# Shaping a Minibinder Against a Clostridium CBS Domain Protein

The surface this binder covers lies mostly along two helices of a CBS domain-containing protein from Clostridium. Aliphatic side chains form a hydrophobic patch there, bordered by charged and polar residues. The binder, a helical protein of 91 residues, meets it with its first two helices. All structures and binding outcomes described here are computed rather than measured.

Target sequence: MKISEIMTKEVISLSVDDTVERAAQIMKEYNIGSIPVNTQGRGLVGIITDRDIILRCVAEGKDIKVQKIREIMTSNPVVGDENINVNDATRIMGERQIRRLPITSDNELIGIVTLGDLALEPNLKQETTDVLGEISIPCSHCF

Starting binder: ETDEQKERLFGSSTSIIMKALNGPNLDDLPEQRLIIRAGKNLLRAYAALLAENPGLAPSSRRFFRNGARDLARAVRANERAVAREARRRAQ

Co-folded model of the target and the binder:
Amino acid sequence: MKISEIMTKEVISLSVDDTVERAAQIMKEYNIGSIPVNTQGRGLVGIITDRDIILRCVAEGKDIKVQKIREIMTSNPVVGDENINVNDATRIMGERQIRRLPITSDNELIGIVTLGDLALEPNLKQETTDVLGEISIPCSHCF
Amino acid sequence: ETDEQKERLFGSSTSIIMKALNGPNLDDLPEQRLIIRAGKNLLRAYAALLAENPGLAPSSRRFFRNGARDLARAVRANERAVAREARRRAQ
Repeated sequence: MKISEIMTKEVISLSVDDTVERAAQIMKEYNIGSIPVNTQGRGLVGIITDRDIILRCVAEGKDIKVQKIREIMTSNPVVGDENINVNDATRIMGERQIRRLPITSDNELIGIVTLGDLALEPNLKQETTDVLGEISIPCSHCF
Repeated sequence: ETDEQKERLFGSSTSIIMKALNGPNLDDLPEQRLIIRAGKNLLRAYAALLAENPGLAPSSRRFFRNGARDLARAVRANERAVAREARRRAQ
């Protein structure tokens, strides 16, 4: 089963020129810890995380109202290709300790895989089920 | 900037930091100390907001006081947890 068959296609994303404040507001509003970041016409260029905001903005005394996402985001984010299967996506998420995996086609963001998406898949292998259990445990560093 | 805009800014920032403080990672003490520093920086911003805006509506003033109180409590709990873990590792 390809990941594109179960992924969430309505993806909340931000631009590199958006403020860190905007990212923080979206994270609170949607109760998410990471947001894909793109540029006009070039596709996915990064991901902004709550950890990035804490460690690279607030801890450094910077002002989230004026700081731009490009200045603190994680470049070269972990992504999945549209053609990977559910088992591959689950393995990536477990190994990298992430709760939301951006899915790309030719570097363009086309969807996102969440723990909810994987939990609804009825034919998960035992190893996939074990990994889902591991990443469901609260962790302040997990993405 | 309106009182509501200030509430959203401080609420969002506090929510992010409180999540990290309520699930502390004591395996990485240097990082947890940076998260504590972020919490202290935000507390300083709360104090400045309250001092610089004596005309806040009562509901907005309460919102900021409550947010600052909750954040201060979490920061202190994390400082104690980090100190305990550091001492345990030294044994």

On the target, the patch includes A24, I54, L55, V58, A59 and I64, and its border includes E21, Q25, K28, D50, R51 and K65. Each mutant is made from, and compared with, the best design so far, called the parent.

## Helix 1 and the hydrophobic patch

Swapping in I16L/D28G is predicted to leave a much weaker binder. In the parent, I16 on helix 1 rests against target A24, D50 and I54, while the loop residue D28 has no lasting contact. The mutant cannot be placed reliably on the target. Leucine branches differently from isoleucine and may fit less well, and glycine may loosen the loop, but the two effects cannot be separated.

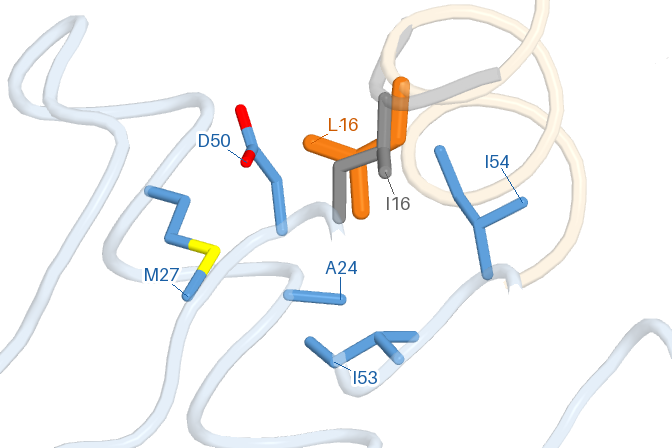
I16L near target A24, M27, D50, I53 and I54, with the old side chain gray, the new one orange and target residues blue. In every panel, a dashed line is a polar contact in that particular model; some don't hold up in repeat predictions, and the text doesn't count them.

The L9T/S12L mutant greatly improves predicted binding. Binder L9 lies against target E21, I64 and K65; threonine keeps the I64 and K65 contacts and hydrogen bonds to E21. One turn along helix 1, leucine at 12 retains the serine's contacts with target A24 and Q25 and reaches K28, which binder S15 releases. A small hydroxyl-bearing residue plausibly suits the charged border better than leucine, although either change could supply the gain. L9T/S12L becomes the parent.

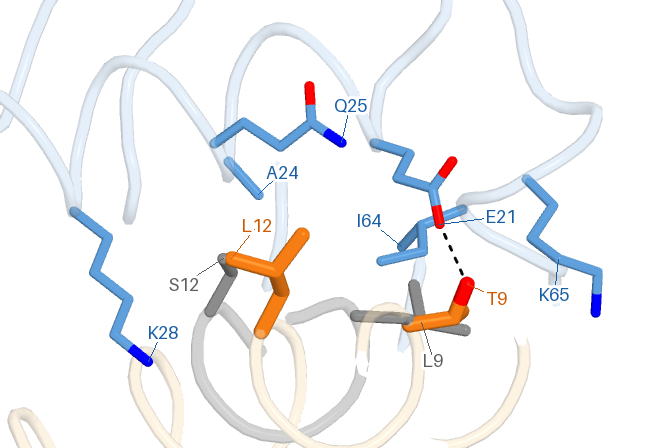
L9T and S12L with target E21, A24, Q25, K28, I64 and K65.

The S13I change boosts predicted affinity. Serine at this helix 1 position only grazes target I64, whereas isoleucine packs against both V58 and I64. Nearby, binder I17 gains target I54 and T9 gains a hydrogen bond to target K65, though a few contacts elsewhere are lost. Because the change stands alone, it earns the credit, probably by covering nonpolar surface that serine leaves open. It is carried forward.

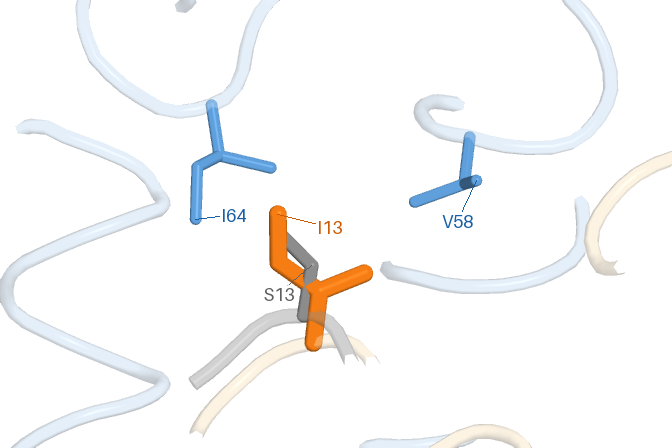
S13I beside target V58 and I64.

For I13D/I35L, the prediction is a large loss of binding. The parent sets I13 against target V58 and I64, and I35, on helix 2, against I54 and F143. No dependable complex emerges for the mutant. Burying aspartate among hydrocarbon side chains would strip water from a charge without offering it a partner, which is a likely cause, though the altered shape at 35 may contribute.

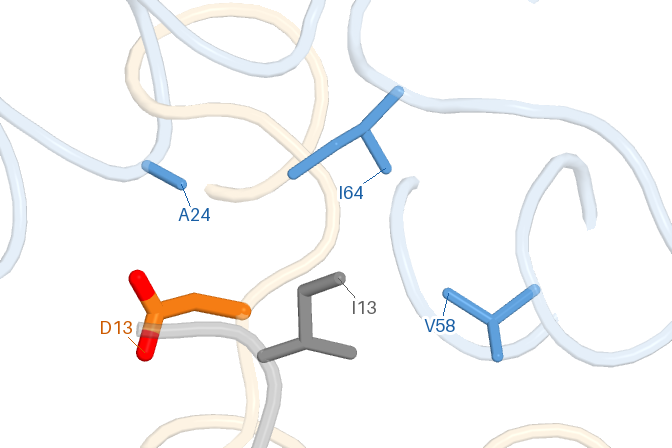
I13D laid onto the parent's pose, near target A24, V58 and I64.

## The salt bridges and helix 2

The R8Q/E31Y mutant is expected to bind far less strongly than the parent. Neither arginine nor glutamine at binder position 8 holds a steady contact here. On helix 2, E31 forms a salt bridge with target R51 and leans on L55. Tyrosine still touches both but has no charge to pair with R51. The missing salt bridge is the most visible explanation, although R8Q is not ruled out.

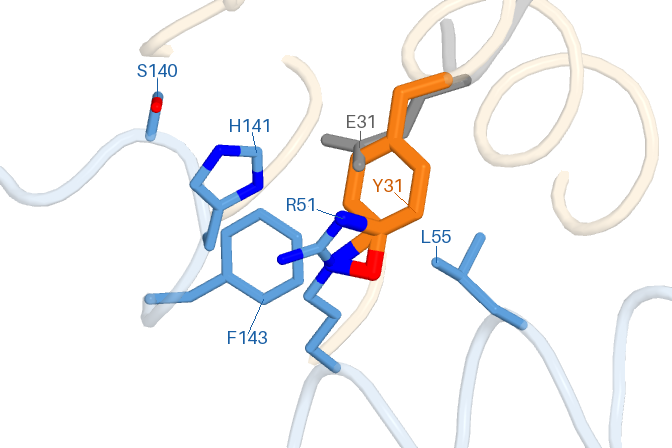
E31Y with target R51, L55, S140, H141 and F143.

With E1V/R37P, the computed result is a severely impaired binder. In the parent, the terminal E1 pairs with target K65, and R37 on helix 2 lies against target A59. The mutant has no well-defined bound position. Valine cannot form the salt bridge, and proline, lacking a backbone NH, tends to disrupt a helix, so either change could be responsible.

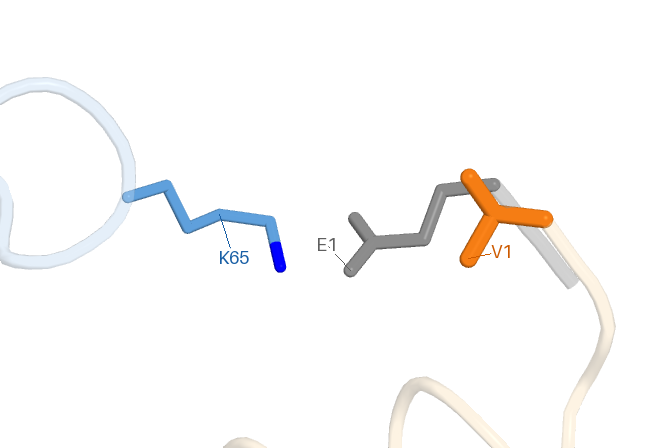
E1V laid onto the parent's pose, beside target K65.

Introducing I13Y/E31M is predicted to weaken binding greatly. The parent's I13 covers target V58 and I64 and its E31 pairs with R51, but the mutant's placement is too uncertain to assign contacts. Methionine, like tyrosine before it, removes the negative charge at 31, while an aromatic ring at 13 may be too bulky for the space isoleucine fills.

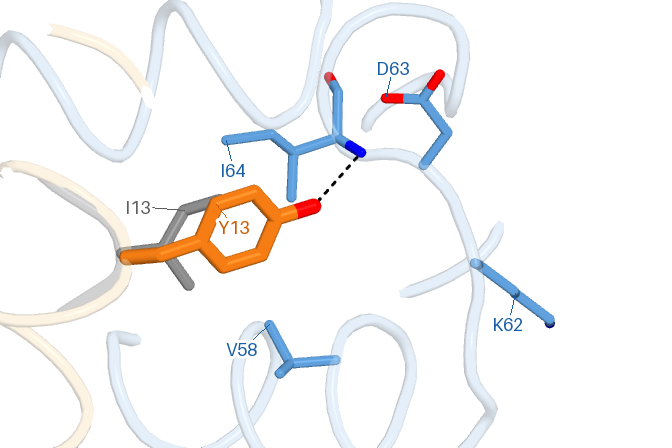
I13Y near target V58, K62, D63 and I64.

Relative to the parent, A20V/A38W sharply reduces modelled binding. Binder A20, on helix 1, touches target F143, and A38, on helix 2, sits against V58 and A59. With both enlarged, no convincing arrangement of the complex is found. An interface alanine often marks a place where the chains approach closely, so crowding, particularly by tryptophan, is a reasonable inference.

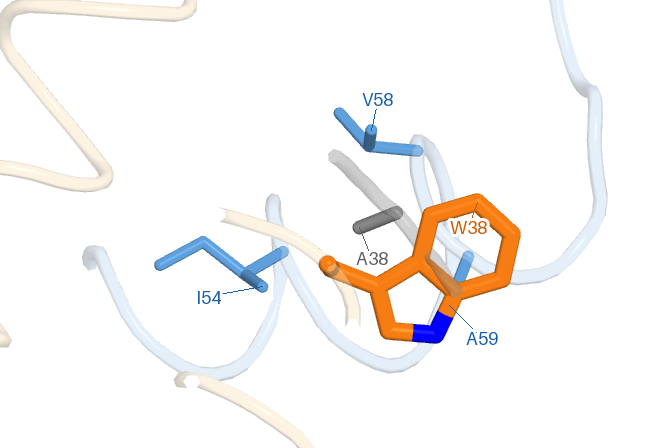
A38W near target I54, V58 and A59.

The R37F change compromises predicted affinity. Phenylalanine rests on target A59 just as arginine does, so the local contact does not explain the loss. Farther away, binder T9 loses its hydrogen bond to target K65 and I17 leaves target I54, while binder I16 and E31 gain some packing. A flexible, polar side chain may suit this edge better than a rigid ring. The parent remains L9T/S12L/S13I.

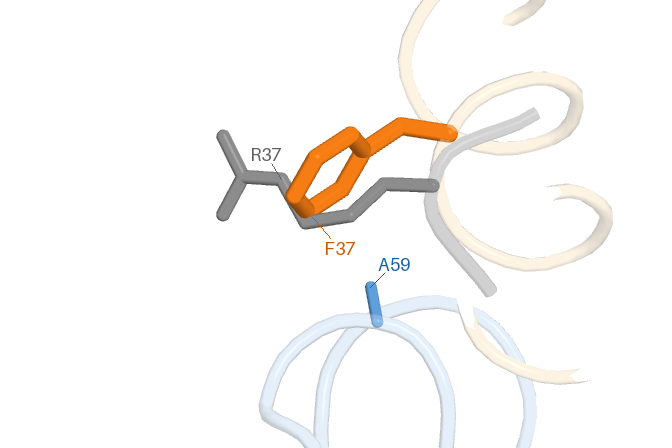
R37F beside target A59.

## The flanks of the patch

For L12S/L34A, the prediction is a gain in binding. Restoring serine at binder position 12 keeps contact with target A24 and K28 but gives up Q25. On helix 2, L34 packs against target L55, whereas alanine only brushes L55 and A59. Elsewhere, binder R8 now meets target Q25 and T9 packs against target E21, while I13 loses target V58.

Smaller side chains may let the helices settle differently, but the contacts give no clear account of the gain, and neither change is isolated. The result does show that leucine at 12 is dispensable in this setting. Both changes pass into the new parent.

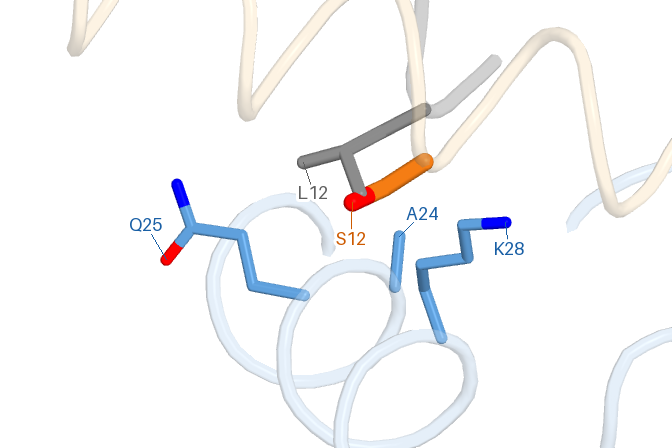
L12S with target A24, Q25 and K28.

The R8V/A34F mutant is expected to bind about as strongly as this parent. Binder R8 now touches target Q25 and forms a salt bridge with E29, but also lies near the positive R22. Valine keeps only the Q25 contact, so the lost attraction and relieved repulsion may offset each other. At 34, phenylalanine skims target L55 and A59 as lightly as alanine does. Neither change is kept.

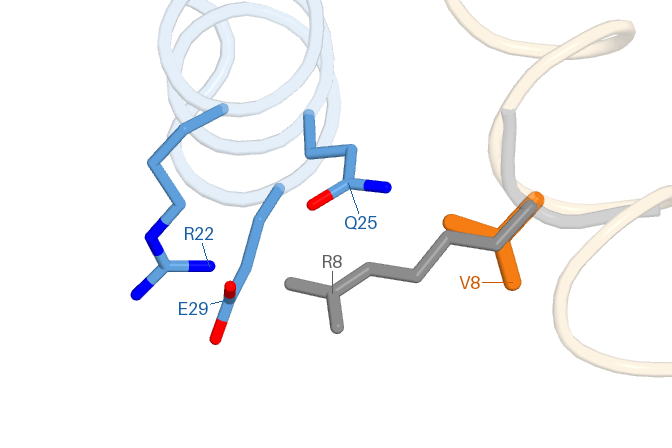
R8V with target R22, Q25 and E29.

## The center of the interface and the supporting helix

With I35V/A38P, the computed binding is much poorer. The parent's I35 contacts target I54 and F143, and its A38 contacts V58 and A59; the mutant yields no trustworthy pose. Valine shortens the reach into the patch, and proline may distort helix 2 just before binder N41, which hydrogen bonds to the target backbone.

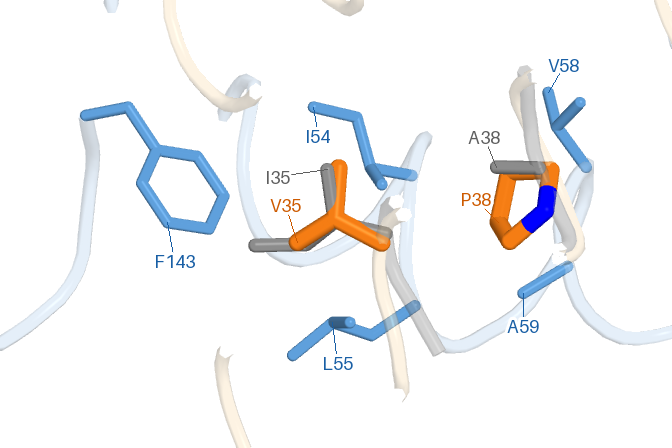
I35V and A38P laid onto the parent's pose, with target I54, L55, V58, A59 and F143.

Swapping in I17V/K19R leaves predicted binding about the same. On helix 1, shortening I17 to valine reduces its packing on target I54 to a glancing contact. Binder K19 lies against target F143, whereas arginine forms a salt bridge with D50. Binder I13 also shifts from target A24 and I64 toward V58. The new charge pair may compensate for thinner packing, or both changes may matter little. The parent is retained.

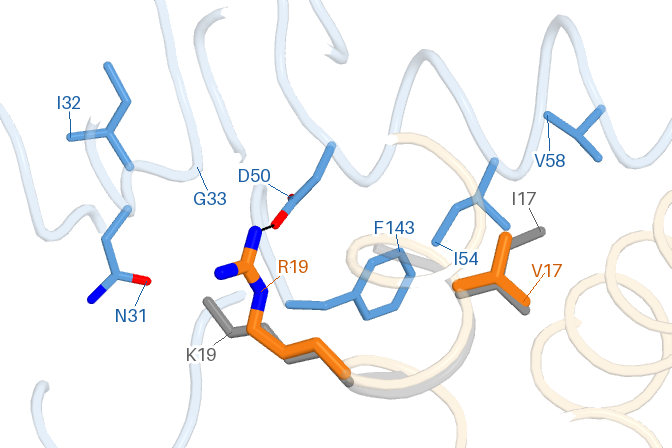
I17V and K19R with target residues including N31, D50, I54, V58 and F143.

The effect of I13W/I17F is a steep drop in predicted binding. Tryptophan at 13 keeps target I64 but loses A24, while phenylalanine at 17 keeps I54 and adds V58. Hydrogen bonds disappear elsewhere, from binder T9 to target Q25 and from binder R37 to the backbone of target A59. Two large rings a turn apart may prop the binder away from the surface, so that one added contact comes at the expense of the wider fit.

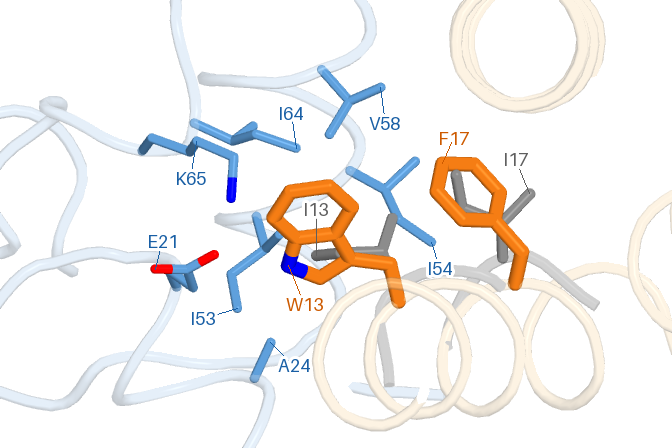
I13W and I17F with target residues including A24, I54, V58 and I64.

The R65E/D70N changes leave predicted affinity essentially intact. Both positions lie on binder helix 3, and neither makes a sustained target contact before or after. Their distance from the interface probably explains why the altered charges are tolerated. They are not carried forward.

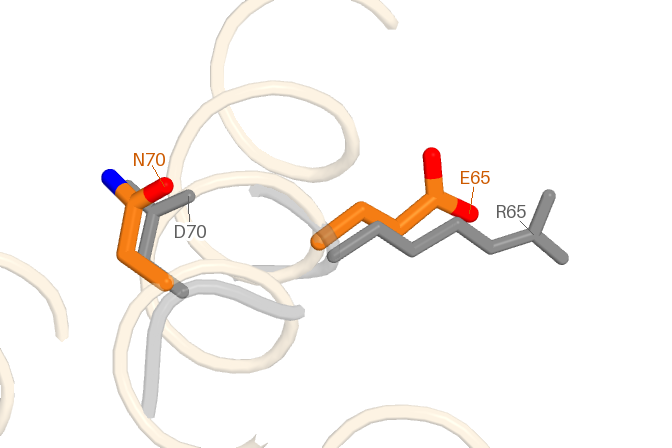
R65E and D70N, with no target residue close enough to be drawn.

For K19R/A38R, the prediction is a large loss of binding. In the parent, K19 touches target F143 and A38 fits against V58 and A59. The mutant adopts a different pose, with R19 against target T90 and G94, and R38 hydrogen bonding to the backbone of target A119, L120 and E121. Since K19R is tolerated alongside I17V, suspicion falls on A38R, whose long, charged side chain probably cannot fit the original site.

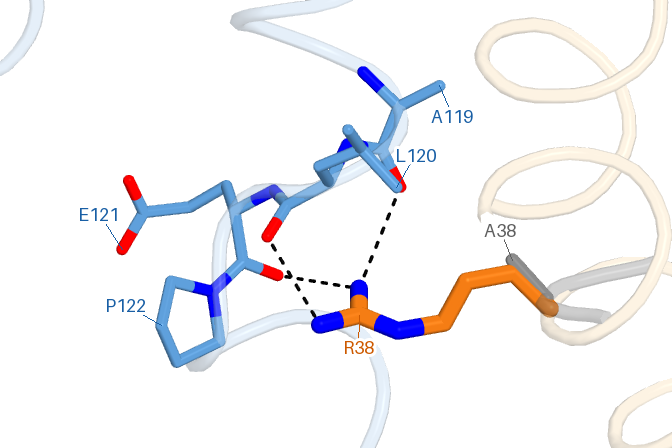
A38R with the parent laid onto the new pose, near target A119, L120, E121 and P122.

## The interface as a whole

The best design is the parent produced by L12S/L34A. It differs from the start by L9T/S13I/L34A, is predicted to bind far better, and has a confidently modelled interface.

Final binder: ETDEQKERTFGSITSIIMKALNGPNLDDLPEQRAIIRAGKNLLRAYAALLAENPGLAPSSRRFFRNGARDLARAVRANERAVAREARRRAQ

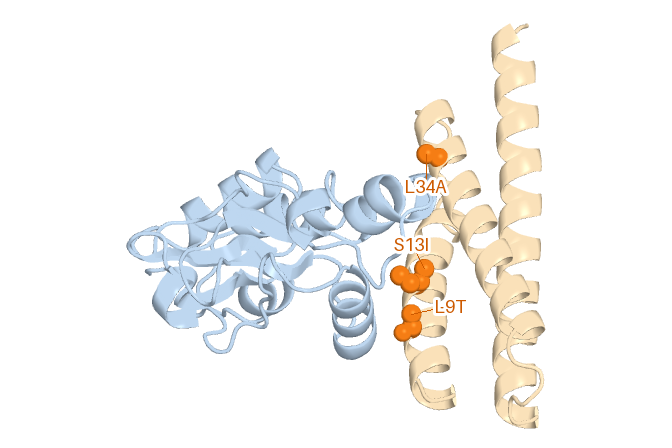
The whole final complex, with the target pale blue, the binder pale orange and side chains that differ from the start as orange spheres.

The predictions favor a binder that covers this target's hydrophobic patch with medium-sized aliphatic side chains: isoleucine at 13, 16, 17 and 35. The evidence is most direct at 13, and valine is tolerated at 17 alongside K19R. Close approaches appear to need small residues, especially alanine at 38 against target V58 and A59, and perhaps alanine at 20. Positions 12 and 34 need no bulk.

Around the patch, the favored design supplies polar partners: threonine at 9 for target E21 and Q25, glutamate at 31 for R51, glutamate at 1 for K65, and arginine at 37 and asparagine at 41 for the target backbone around A59. Binder position 8 and the tested sites on helix 3 appear more permissive.

Although most changes are tested in pairs, the predictions argue against charge or large rings at 13, loss of the acid at 31, phenylalanine at 37, bulk at 38, and proline within helix 2.